Engineer: The target is Cmr5, a CRISPR type III-B/RAMP module-associated protein from Pseudomonadota.

Target sequence: MSKPTLEQQRAQDAWSRCGDYTKEDVNIVKGLPALIMNSGLMQVLAFCHGKKGANEKVAQHLRAWLAKRFEGTARAVDFEPFMQALLNAKPADYQAITAEAFAWLRWMRQMAPARNADKGG

Starting minibinder: MERELRLVLEEARRKGYSRLIPVIRLYFFNFDEFDDIVDFVVNNYALLSDDGKIVAELLLEVRRRR

Analyst: Nothing here is measured; all structures and effects on binding are a model's predictions.

Engineer: What does Leu20Phe do in the binder's second helix?

Analyst: It scores about level with the starting design, which remains the parent. Leucine only grazes target Asn38, and the larger ring finds no steady contact.

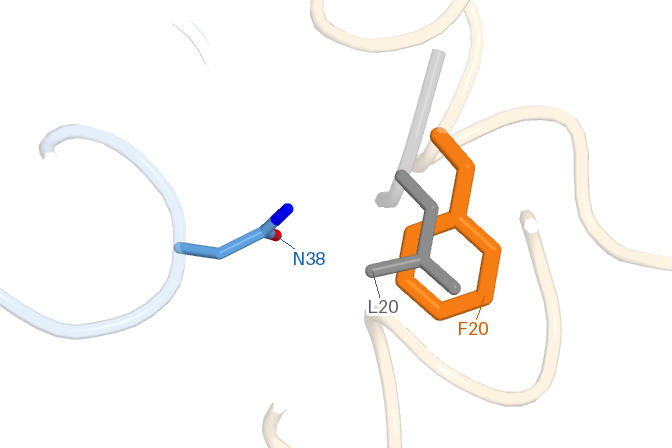
Leu20Phe, with the old side chain gray, the new one orange and target Asn38 blue. Only one of the repeated predictions is pictured each time, with dashes for its possible hydrogen bonds; only those that persist from model to model count as bonds in the text.

Engineer: How about Asn30Tyr with Asp36Trp?

Analyst: That mutant scores below the parent. Binder Asn30 lies against target Lys30 and Arg109, with a backbone hydrogen bond to the latter, while binder Asp36 skims the surface. With both aromatics the binder cannot be placed reliably, so the cause is unclear.

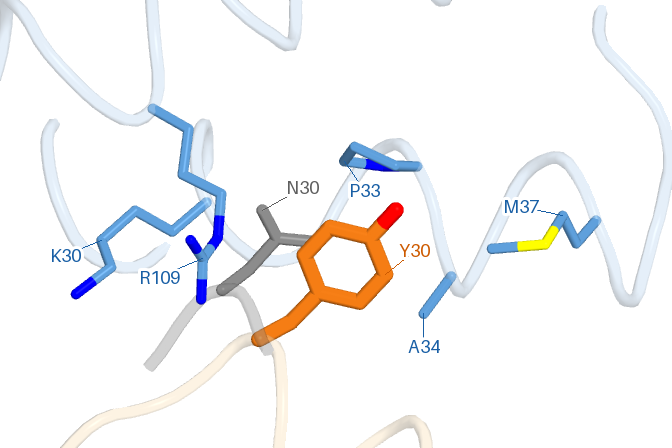
Asn30Tyr with target Lys30, Pro33, Ala34, Met37 and Arg109.

Engineer: And Asp36Glu, in the third helix?

Analyst: It scores much the same and is not kept. The longer acid forms a salt bridge with target Lys30, but the helix loses contacts with target Ile28, Phe47 and Lys51, perhaps cancelling the gain.

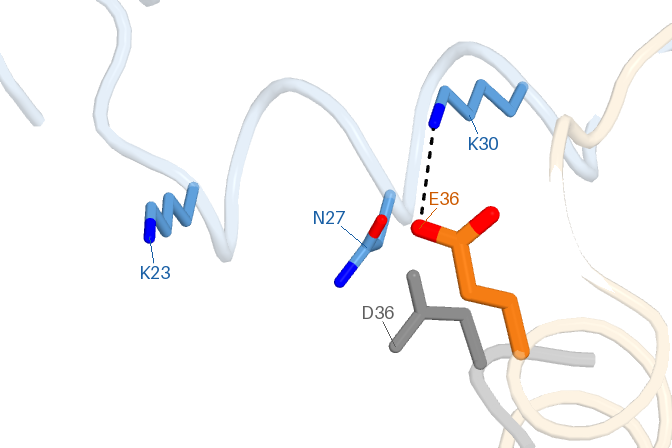
Asp36Glu with target Lys23, Asn27 and Lys30.

Engineer: Further along that helix, what about Leu47Met?

Analyst: This scores above the parent and takes its place. Leucine rests on target Phe47 and Lys51; methionine keeps Phe47 and reaches target Leu35 and Val44. Its flexible chain may fit that hydrophobic patch better.

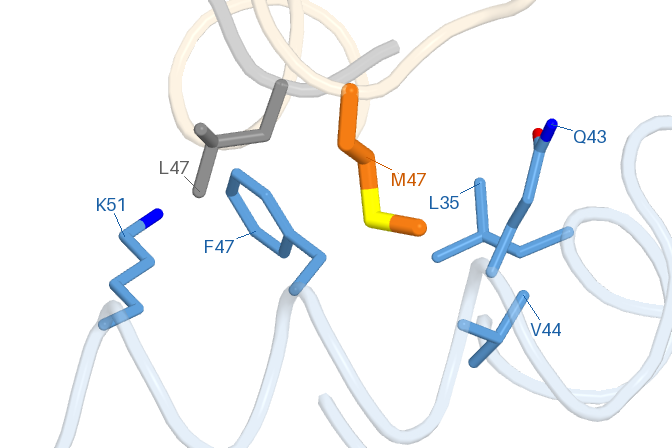
Leu47Met with target Leu35, Val44, Phe47 and Lys51.

Engineer: What happens with Asn44Glu, one turn away?

Analyst: The mutant scores far above the parent and is carried forward. Asparagine hydrogen-bonds to target Lys51. Glutamate makes that a salt bridge, hydrogen-bonds to target Asn55 and leans on target Ile28. Pairing the lysine's charge probably helps, and binder Tyr45 also gains contacts with target Leu35 and Asn38.

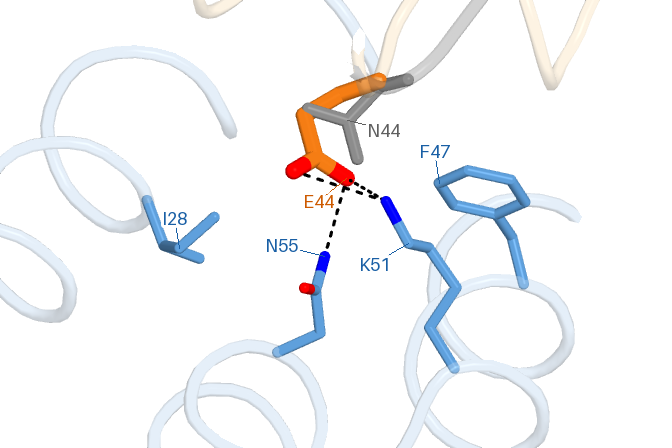
Asn44Glu with target Ile28, Lys51 and Asn55.

Engineer: How does Phe31Tyr fare, in the loop between those helices?

Analyst: It scores below the parent. Both rings cover target Asn27, Lys30 and Gly31, and tyrosine adds hydrogen bonds to the backbone of Asn27 and Gly31. These may not repay the cost of stripping water from its hydroxyl. Binder Phe40 also loses touch with target Asn27.

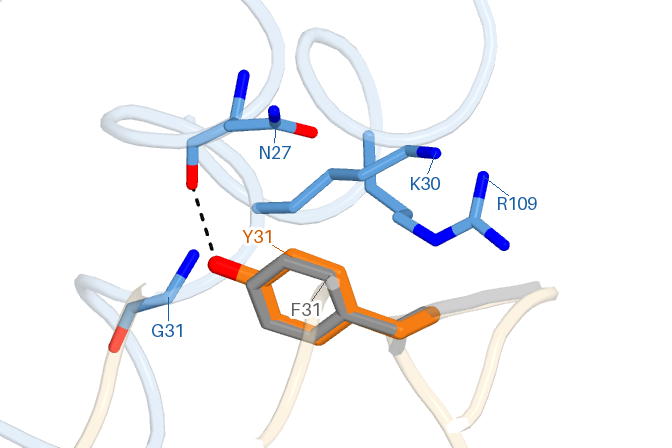
Phe31Tyr with target Asn27, Lys30 and Gly31.

Engineer: What of Phe31Leu, Phe40Tyr and Leu48Arg together?

Analyst: They score far below the parent. There, binder Phe40 covers target Asn27, Ile28, Gly31 and Leu35, and binder Leu48 meets target Ser39, Gln43 and Phe47. The mutant has no dependable placement. Losing the loop's ring or adding polarity to these packed positions could each be responsible.

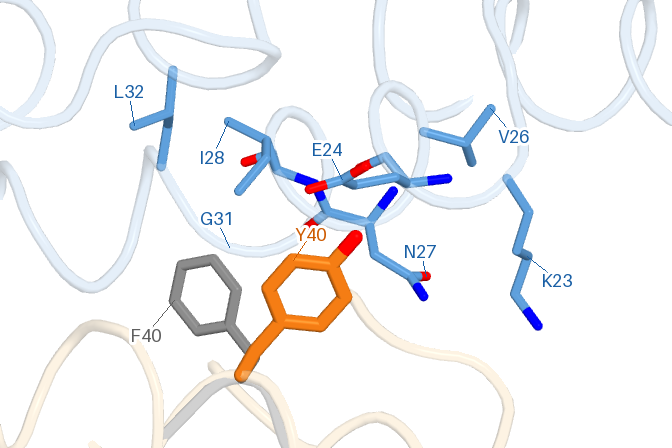
Phe40Tyr, overlaid on the parent's pose, with target Asn27, Ile28, Gly31 and Leu32.

Engineer: And Phe31Tyr with Leu48Ile and Asp51Glu?

Analyst: The combination scores below the parent. Tyrosine repeats its backbone bonds, isoleucine trades target Ser39 for Leu35 and Val44, and either acid at binder position 51 only brushes target Asn38. Since tyrosine alone is unfavorable, the other replacements cannot be judged.

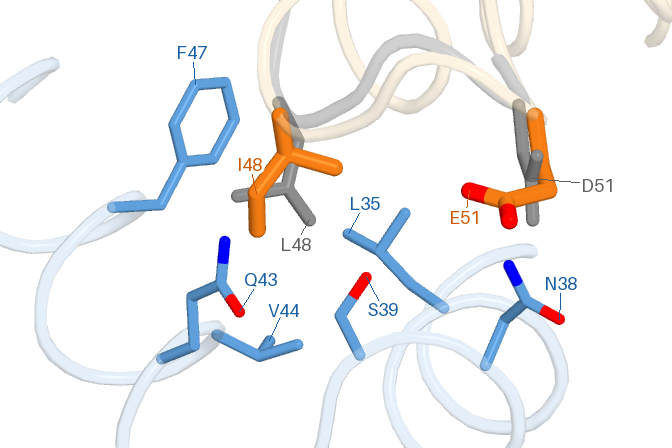
Leu48Ile and Asp51Glu with target Leu35, Asn38, Gln43, Val44 and Phe47.

Engineer: What does Met47Glu do?

Analyst: It scores on a par with the parent, so methionine stays. Glutamate still lies against target Phe47 and adds a salt bridge to target Lys51. Binder Glu44 already pairs with that lysine, so a second acid may add little.

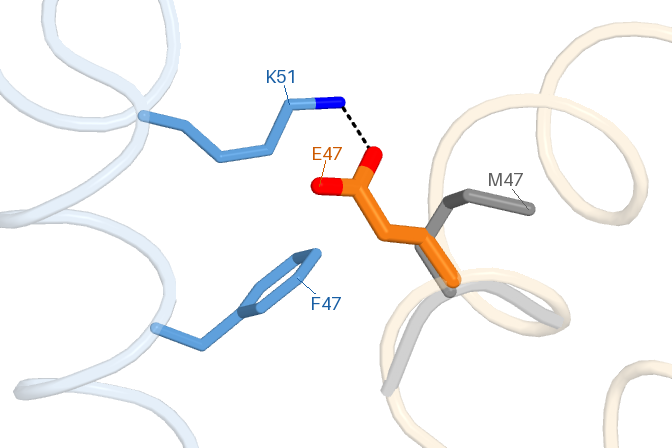
Met47Glu with target Phe47 and Lys51.

Engineer: And Glu44Trp?

Analyst: That scores far below the parent. Tryptophan spreads over target Ile28, Leu35, Phe47 and Lys51 and keeps the hydrogen bond to Asn55. However, the salt bridge goes, and binder Phe40 loses target Asn27 and Ile28. The bulk seems to disturb its neighbor's packing.

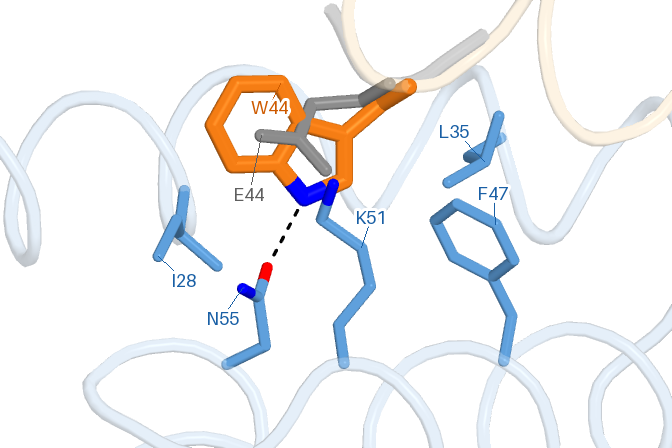
Glu44Trp with target Ile28, Leu35, Phe47, Lys51 and Asn55.

Engineer: Back in the loop, what about Phe31Gln?

Analyst: It scores far below the parent. Glutamine hydrogen-bonds to target Asn27 but gives up the ring's packing. Target Gly31 has no side chain, so it probably offers a flat patch better covered by a ring than by a flexible amide.

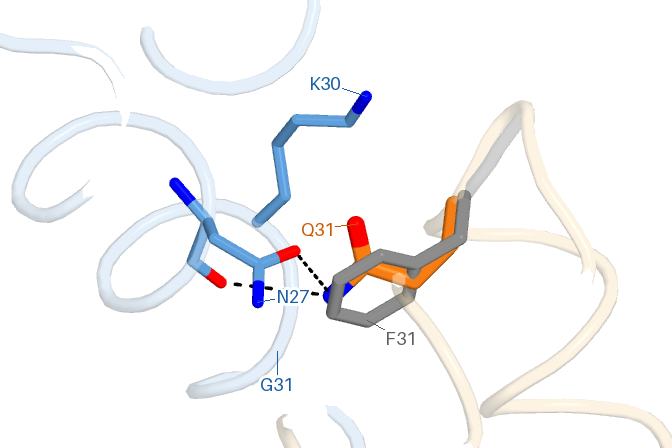
Phe31Gln with target Asn27, Lys30 and Gly31.

Engineer: How do Phe31His and Phe40Asp fare together?

Analyst: The pair scores far below the parent. Both phenylalanines around target Gly31 give way to more polar residues, and no trustworthy pose emerges. A charge beside target Ile28 and Leu35 is plausibly costly, though neither replacement is isolated.

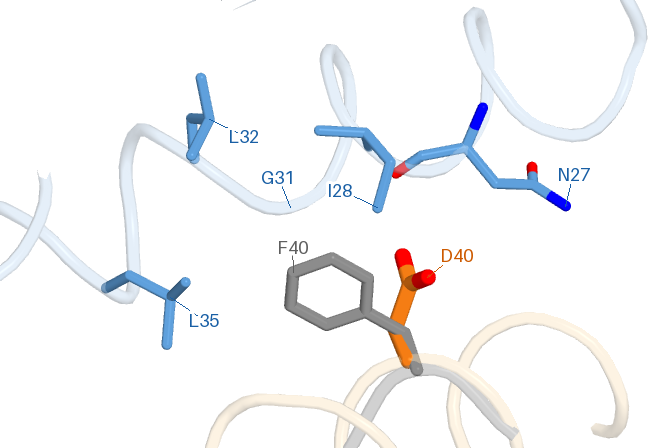
Phe40Asp, overlaid on the parent's pose, with target Ile28, Gly31 and Leu35.

Engineer: What about Phe29Tyr, Phe40Trp and Leu48Gly?

Analyst: This mutant scores far below the parent. Binder position 29 nearly lets go of target Arg109, tryptophan misses target Leu35, and glycine loses the leucine's packing altogether. Glycine may also loosen the helix, but the blame cannot be divided.

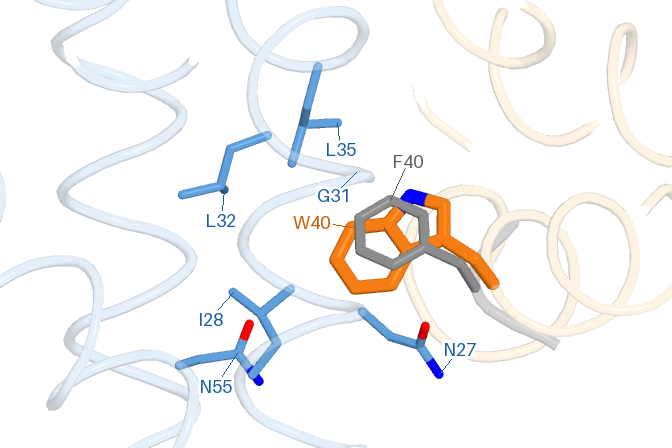
Phe40Trp with target Asn27, Ile28, Gly31 and Leu35.

Engineer: And Leu26Glu, Met47Glu and Glu61Arg?

Analyst: Together they score above the parent, and all are kept. Binder Glu26 lies on target Pro33, Ala34 and Met37 just as leucine does, binder Glu47 bridges to target Lys51, and position 61 has no steady contact either way. Met47Glu alone is neutral, so the contacts do not explain the gain.

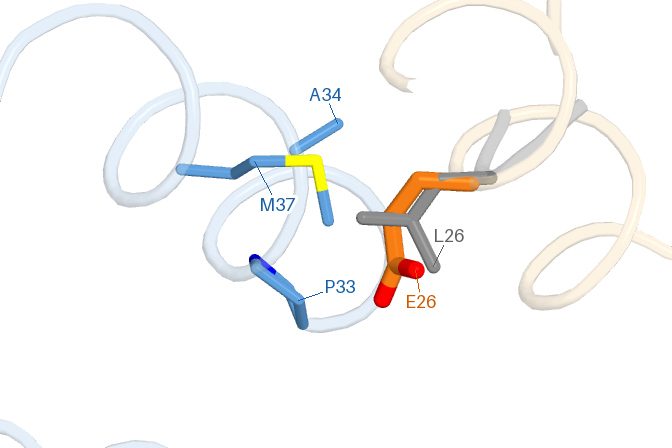
Leu26Glu with target Pro33, Ala34 and Met37.

Engineer: What does the loop replacement Glu33Asp do?

Analyst: It scores about level with the parent and is dropped. Neither acid engages the target steadily, although neighboring binder Asp32 loses its salt bridge to target Lys30.

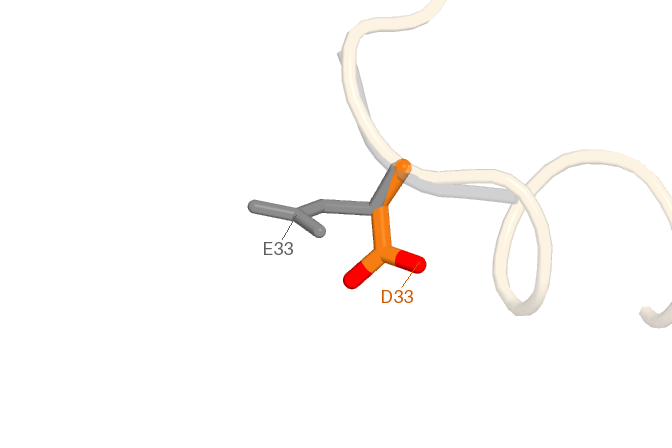
Glu33Asp, with no target residue near enough to draw.

Engineer: How about Phe31Tyr with Asn43Trp?

Analyst: They score below the parent. Binder position 43 keeps its backbone hydrogen bond to target Lys51, and tryptophan adds no contact. Tyrosine behaves as before, making it the likelier cause.

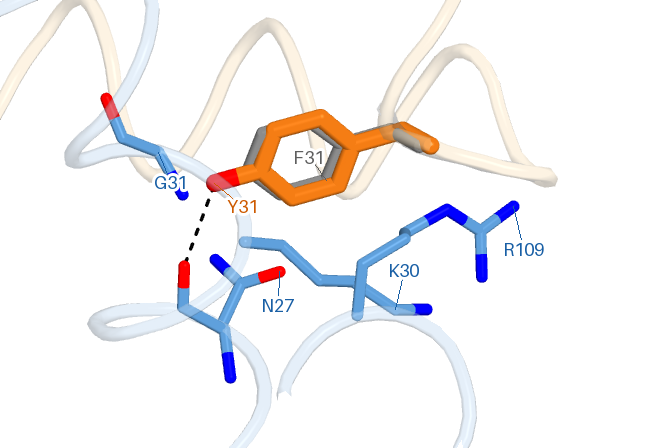
Phe31Tyr with target Asn27, Lys30, Gly31 and Arg109.

Engineer: And Phe31Gln on the current parent?

Analyst: Again it scores far below. Glutamine now touches target Lys30 besides bonding to Asn27, but still leaves Gly31 uncovered. Hydrogen bonds appear to be a poor substitute for this ring.

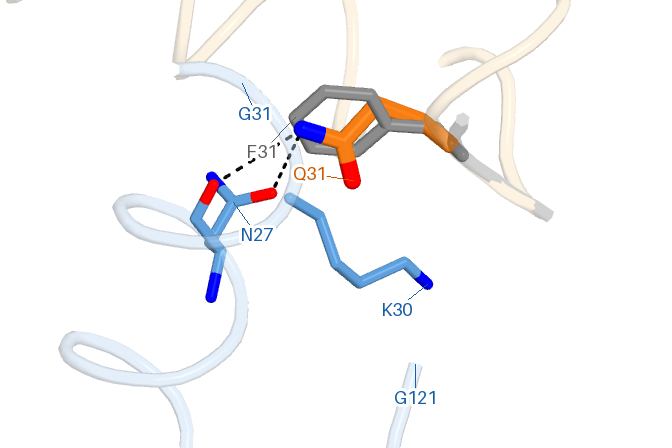
Phe31Gln with target Asn27, Lys30 and Gly31.

Engineer: What happens with Tyr27Leu and Tyr45Phe?

Analyst: This mutant scores above the parent and succeeds it. Leucine keeps the second helix's contact with target Ala34. Phenylalanine stays on target Leu35 and Asn38 without the hydroxyl's hydrogen bond, while binder Leu48 and Asp51 gain packing on those residues, respectively. Less polar side chains may suit this patch, though neither replacement earns the credit alone.

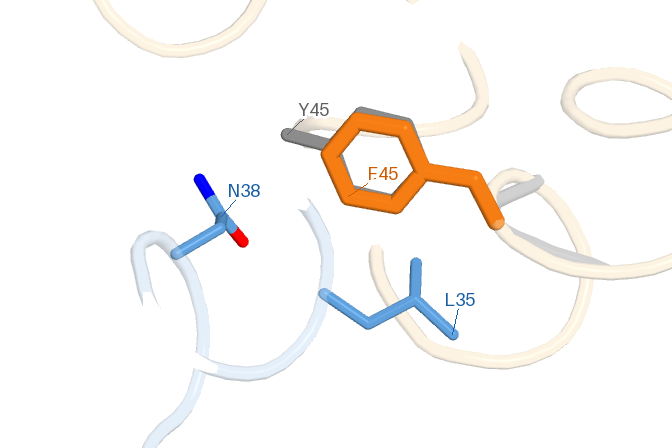
Tyr45Phe with target Leu35 and Asn38.

Engineer: What about Glu44Asn, restoring the original residue?

Analyst: It scores about even with the parent, and glutamate stays. Asparagine keeps the hydrogen bond to target Asn55, trades Ile28 for Phe47 and loses the salt bridge. Binder Glu47 now pairs with target Lys51 too, which may explain why a replacement that matters so much earlier is dispensable here.

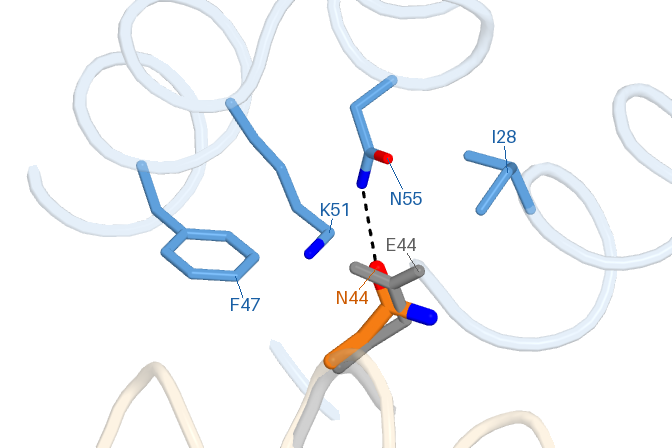
Glu44Asn with target Ile28, Phe47, Lys51 and Asn55.

Engineer: Which design is best overall?

Analyst: The one carrying Leu26Glu, Tyr27Leu, Asn44Glu, Tyr45Phe, Leu47Glu and Glu61Arg, which scores far above the start in predicted binding.

Its sequence: MERELRLVLEEARRKGYSRLIPVIRELFFNFDEFDDIVDFVVNEFAELSDDGKIVAELLLRVRRRR

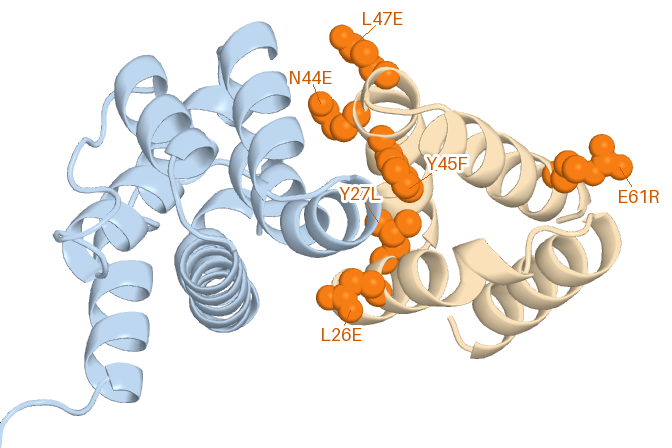
The final complex, target pale blue and binder pale orange, with side chains that differ from the start as orange spheres.

Engineer: So what does this target want from a binder?

Analyst: The predictions favor a nonpolar center: binder Phe31 and Phe40 around target Gly31, with binder Phe45 and Leu48 by target Leu35. The second helix covers target Pro33, Ala34 and Met37, accepting glutamate at binder position 26 and leucine at 27. Target Lys51 appears to want an acid at binder position 44 or 47, and one may suffice.

They disfavor tyrosine or glutamine at binder position 31, despite the added hydrogen bonds, and tryptophan at 44, despite its wider packing. Keeping binder Phe40 and Leu48 looks prudent, although that evidence comes only from combined replacements.